The starting design is a nanobody (VHH) that sits against a helical stretch and neighbouring loops of its target, a LAGLIDADG homing endonuclease domain-containing protein from Clostridium. All structures and binding effects described here are computed, not measured.

Target sequence: MTETEKAYIAGIIDGEGSIMLQKFHSNEHPSPCISIASTTLELLTWIKIVVGNGIIKKKKNYNIEKHSDCYSYILKHDNAIDLLKQIHPYLIIESKRNRAKLILDKYKILTPRNGIYTPELLESKFEFYQEFMTLK

Starting nanobody: QLQLQESGPGLVKPSETLSLTCTVSGGPVISELSILGWIRQPPGKGLEWIGHINYRRRTKYNPSLENRVTISVDTSKNQFSLKLSSVTAADTAVYYCARFSADGGFNEHRGQGTLVTVSS

Predicted starting complex, target first:
Amino acid sequence: MTETEKAYIAGIIDGEGSIMLQKFHSNEHPSPCISIASTTLELLTWIKIVVGNGIIKKKKNYNIEKHSDCYSYILKHDNAIDLLKQIHPYLIIESKRNRAKLILDKYKILTPRNGIYTPELLESKFEFYQEFMTLK
Amino acid sequence: QLQLQESGPGLVKPSETLSLTCTVSGGPVISELSILGWIRQPPGKGLEWIGHINYRRRTKYNPSLENRVTISVDTSKNQFSLKLSSVTAADTAVYYCARFSADGGFNEHRGQGTLVTVSS
């Protein structure tokens, strides 16, 4: 991505995006996730192309008479972390910048690839999760 | 399948002690690779962690509450508890118990929450 593309995507995430730790299956740990909601499919399609990863899904429209269909761009796990590395310098909203920084600083260190935790690592990951949950 | 359920009085008078119990079913309340914690959400506000206790019974509390908080474990009843002394209206919140474990990967279980109102 170019620097202008990084800044533009950061602006979209500041306005329309969410930076989360999410459980994708009931037996999985919460992991990094970025989502962007838009009624403009063209915007989300462009984001997917420029980022090179992620999925676009259509949301159900419970009130067809009220408005157009809504879509979500969703980026998960390592791909979400890689995007956060690139856009973090351009995020303006403090809560989103703080969530991104906390993930970038701690998530991988606290998440062993082999799934083996020590008691000390588990406690540190619990504290990380509580800190993240309190960021607004 | 491990489940957590909060129990305790929904109404507590100012200056009294809020006391909640979390009952764990479907597995042991505490193990070598587990952390037990309490969190709360005041009406219209964000989540606030209260504290946690590990398998060696070592506790860590939110500094804003630490002089009023006690978290303990009763393995014979498969329960852990929260006591918050000297409550005021500011302690009105939904209270959640949580269990984190790494027995076969990182797992999180949280109760459904219980509203505690501090009122005369």

Numbering runs sequentially along each chain, without an antibody scheme. In the binder's CDR1, L33 rests on target T118 and P119, and I35 lies against the helix. In CDR2, H52 hydrogen-bonds to target E123, Y55 meets P119, and K60 forms a salt bridge with E127. CDR3 reaches from target F126 to the loop around H29, while framework residues L47 and W49 cover target M133 and Q130.

The first variant carries F100L in CDR3, where the phenylalanine lies against target F126. The predicted binding outcome, compared with the starting design, is a wash. Leucine touches F126 and Y129, while binder A102 loses contact with target L122 and binder F106 with P30. These changes may offset each other, and F100 stays.

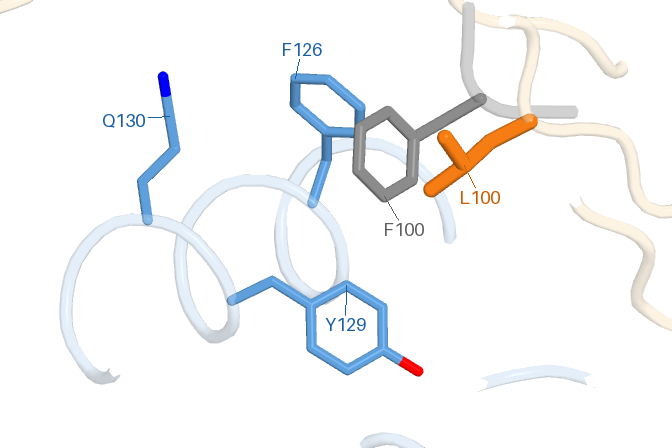
F100L beside target F126, Y129 and Q130, with the old side chain gray, the new one orange and target residues blue. Dashes in these pictures mark polar contacts in a single prediction; only those that persist from model to model count as bonds in the text.

Next I35D is examined, replacing a side chain that contacts target L122, E123 and F126. Predicted binding is diminished, and no reliable bound arrangement emerges. A negative charge probably fits poorly between hydrophobic residues and an acidic one. I35 is retained.

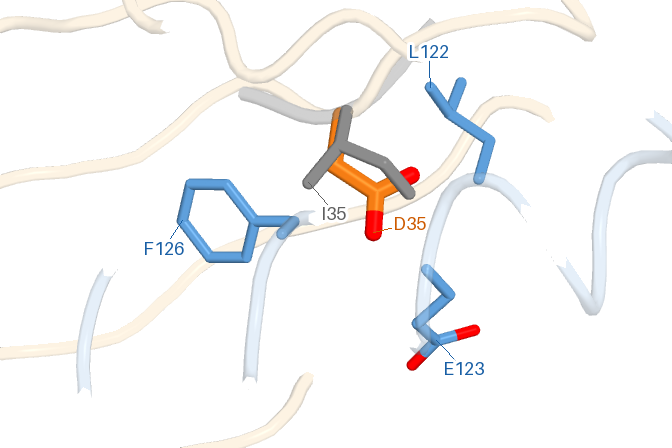
I35D laid onto the earlier design's pose, with target L122, E123 and F126.

L33T changes the leucine resting on target T118 and P119. Introducing it lowers predicted affinity, so it is dropped. The variant's placement is uncertain, but the shorter, more polar threonine may cover this patch less well.

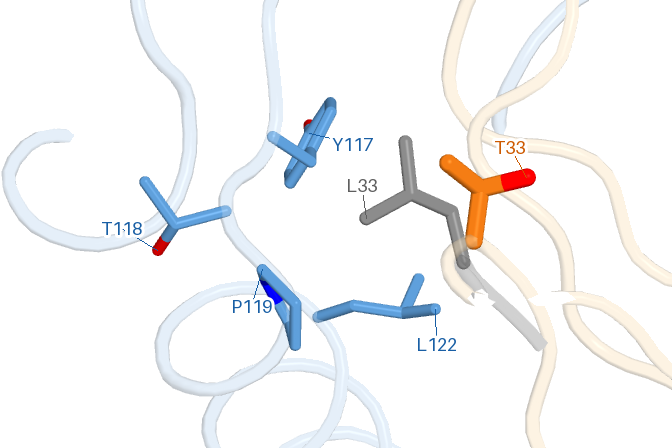
L33T with target Y117, T118, P119 and L122.

E32R reverses the charge of a CDR1 residue that only grazes target P119. The change seems to help predicted binding. Arginine settles against P119, and its positive charge may also suit a helix bearing E120, E123 and E127. This variant becomes the best design so far.

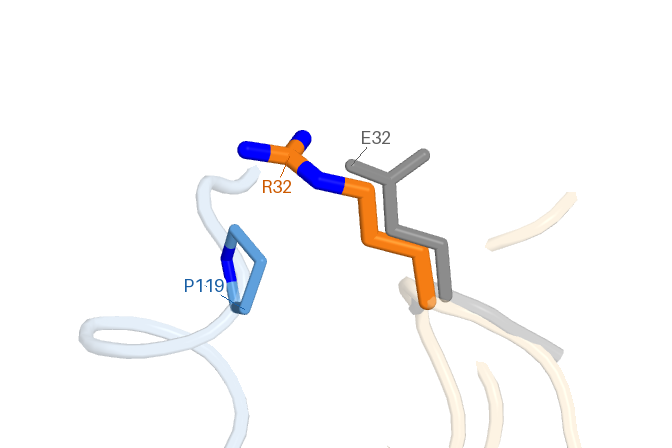
E32R beside target P119.

I35V and D103A come together. I35 contacts target L122, E123 and F126, whereas D103 in CDR3 has no lasting partner. Against the best design so far, the computed outcome is a gain, and both are carried forward. Valine keeps the same neighbours, and A103 makes no steady contact either. A smaller side chain may fit the helix better, or removing an acid may ease repulsion, but the pair does not separate these ideas.

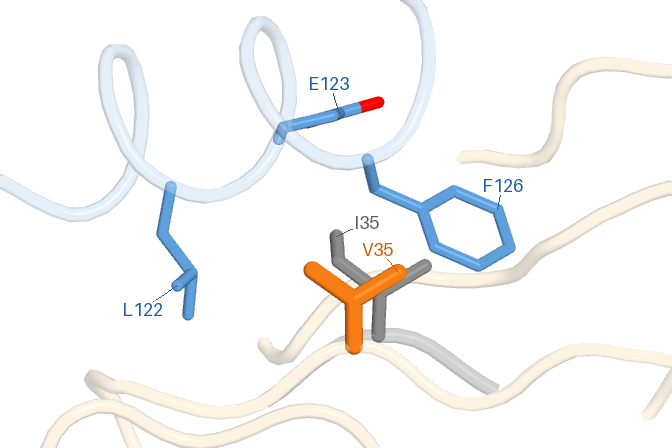
I35V with target L122, E123 and F126.

Here L33M is examined, again at the leucine on target T118 and P119. Modelled binding is diminished. Methionine keeps those contacts and adds Y117, so the contacts alone do not explain the loss. Its flexible chain may cost more to hold in place. Leucine remains.

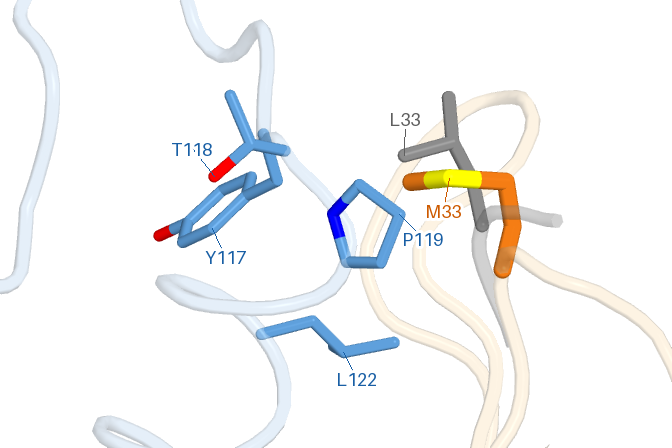
L33M with target Y117, T118, P119 and L122.

N54G removes a CDR2 side chain that hydrogen-bonds to target E123. Introducing it lowers expected affinity. Glycine scarcely reaches E123, binder H52 loses its own bond to that residue, and binder L33 slips off P119. A new salt bridge from binder R56 to target E120 apparently cannot compensate. N54 is kept, and probably helps organize the polar network around E123.

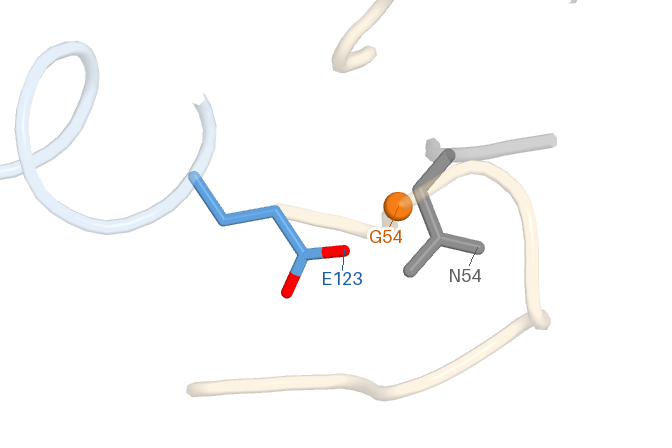
N54G beside target E123.

R32E and V35I restore two starting residues, where arginine touches target P119 and valine touches L122, E123 and F126. The change seems to hurt predicted binding badly, and the variant cannot be placed with confidence. It differs from the start only by D103A, suggesting that this substitution alone cannot sustain the earlier gains. R32 and V35 stay.

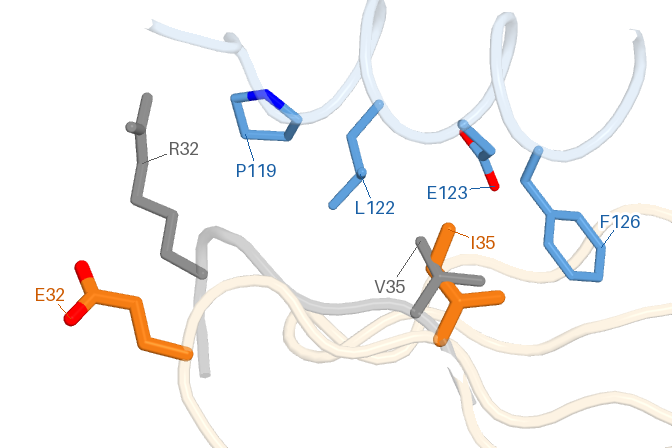
V35I and R32E with target P119, L122, E123 and F126.

F106A trims a CDR3 residue that now contacts target H29, Y117 and L122 and shares a backbone hydrogen bond with E28. The predicted outcome, relative to the best design so far, is a gain. Alanine preserves that bond and lies against E28 and H29, while binder K60 loses its packing against E127 but keeps the salt bridge. The ring may have crowded a loop that can attach through its backbone. A106 is adopted.

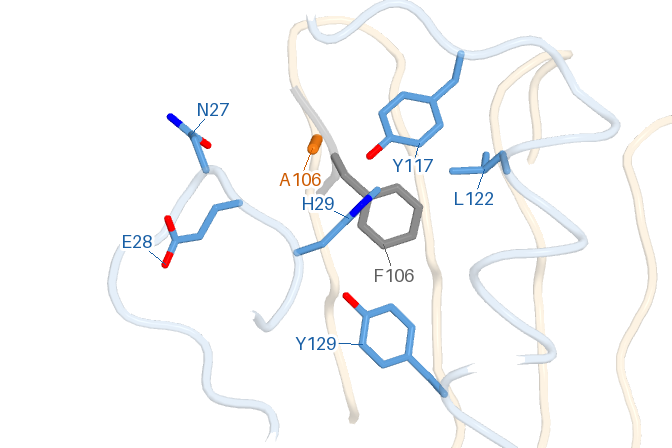
F106A with target N27, E28, H29, Y117, L122 and Y129.

Now K60R is examined, at the lysine paired with target E127. Computed binding is essentially unaffected. Arginine maintains the salt bridge and adds packing against E127, suggesting that either positive side chain serves. K60 is left in place.

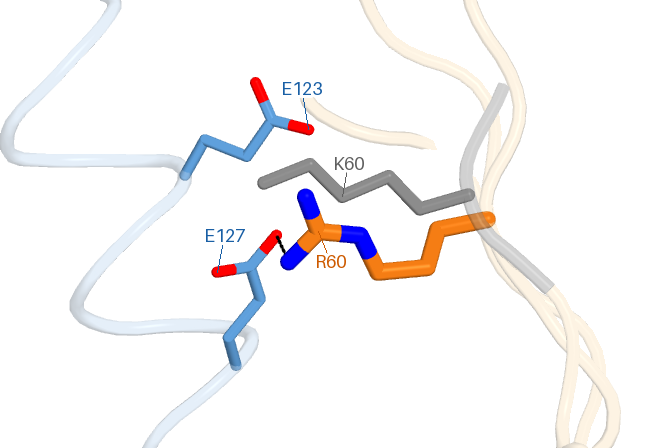
K60R with target E123 and E127.

S101I alters a CDR3 serine whose backbone hydrogen-bonds to target H29. Introducing it sharply lowers predicted affinity. The bond survives, so this contact offers no explanation. A bulky, branched side chain might strain the loop, and serine is retained.

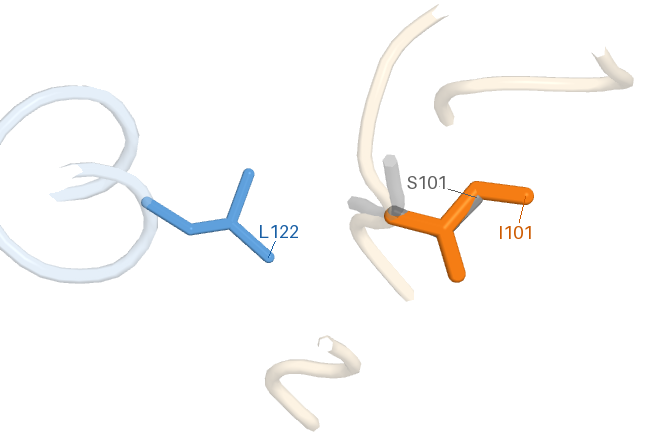
S101I near target L122.

S34F and N54P are paired. S34 only brushes target L122, while N54 touches and hydrogen-bonds to E123. The change seems to hurt greatly in the prediction, leaving no dependable pose. Proline cannot donate asparagine's hydrogen bond and restricts the backbone, and phenylalanine may crowd L122. Either could be responsible, and neither is kept.

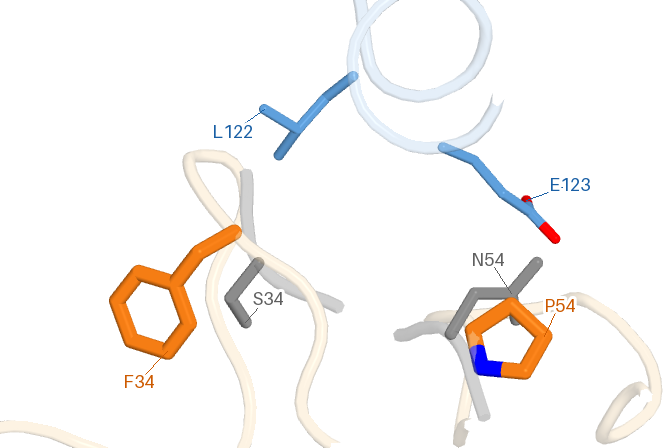
N54P and S34F laid onto the earlier design's pose, with target L122 and E123.

G104R and N107E both fall in CDR3. G104 has no stable target contact, while N107 hydrogen-bonds to target K23, N27 and the backbone of S26, and through its own backbone to H29. The modelled outcome against the best design so far is a gain, and both carry forward. R104 finds no steady partner, and E107 keeps only the H29 bond. Nearby, binder E108 leaves target P30 and forms a salt bridge with K23, and the backbone bond of binder A106 moves from E28 to H29. This resettling of the loop may explain the gain, though neither substitution can be credited alone.

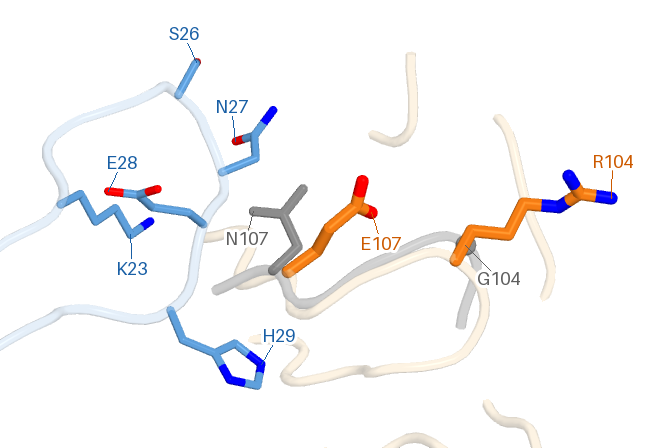
N107E and G104R with target K23, S26, N27, E28 and H29.

Here V35I and A106F are examined together. Valine contacts target L122, E123 and F126, and alanine contacts H29 and Y117. Predicted binding is greatly diminished. Isoleucine keeps the same partners, and F106 adds L122, K125 and Y129. However, binder F100 loses target L122 and K125, and binder S101 loses its bond to H29. The two rings may compete for one surface, consistent with the F106A result, although I35 may contribute. Both substitutions are discarded.

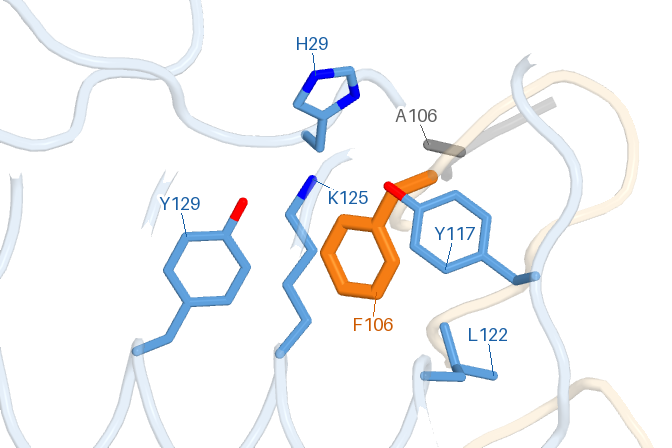
A106F with target H29, Y117, L122, K125 and Y129.

V35W and E107N replace the valine against target L122, E123 and F126 and the glutamate whose backbone bonds to H29. Introducing them lowers expected affinity steeply, and no trustworthy arrangement is found. Tryptophan is plausibly too large for the site, but the effect of E107N is not isolated. Neither is adopted.

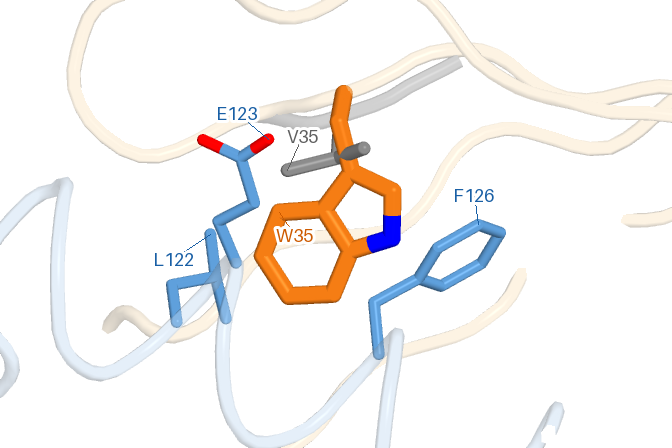
V35W laid onto the earlier design's pose, with target L122, E123 and F126.

The best design overall carries E32R, I35V, D103A, G104R, F106A and N107E. It is predicted to bind far better than the start, with a confidently modelled interface.

Final nanobody: QLQLQESGPGLVKPSETLSLTCTVSGGPVISRLSVLGWIRQPPGKGLEWIGHINYRRRTKYNPSLENRVTISVDTSKNQFSLKLSSVTAADTAVYYCARFSAARGAEEHRGQGTLVTVSS

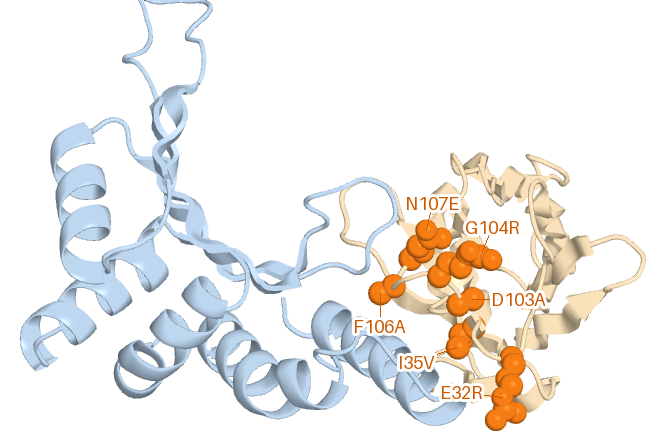
The final complex, with the target pale blue, the binder pale orange and side chains that differ from the start as orange spheres.

The predictions favor a binder that covers target L122 and F126 with closely fitted hydrophobic side chains: valine at binder position 35 and phenylalanine at 100, where leucine does about as well in the starting design. Over target P119, they favor arginine at 32 and leucine at 33. The helix's acidic residues call for polar partners, with binder H52 and N54 bonding to E123 and lysine or arginine at 60 pairing with E127. Along the target loop from K23 to H29, they favor backbone hydrogen bonds from CDR3, small residues at binder positions 101 and 106, and the R104 and E107 pair, which accompanies a salt bridge from binder E108 to target K23.

They disfavor an acid at binder position 32 or 35, threonine or methionine at 33, loss of the N54 side chain, and bulk at 101, 106 and probably 35. On this surface, a side chain that touches more of the target does not necessarily improve predicted binding.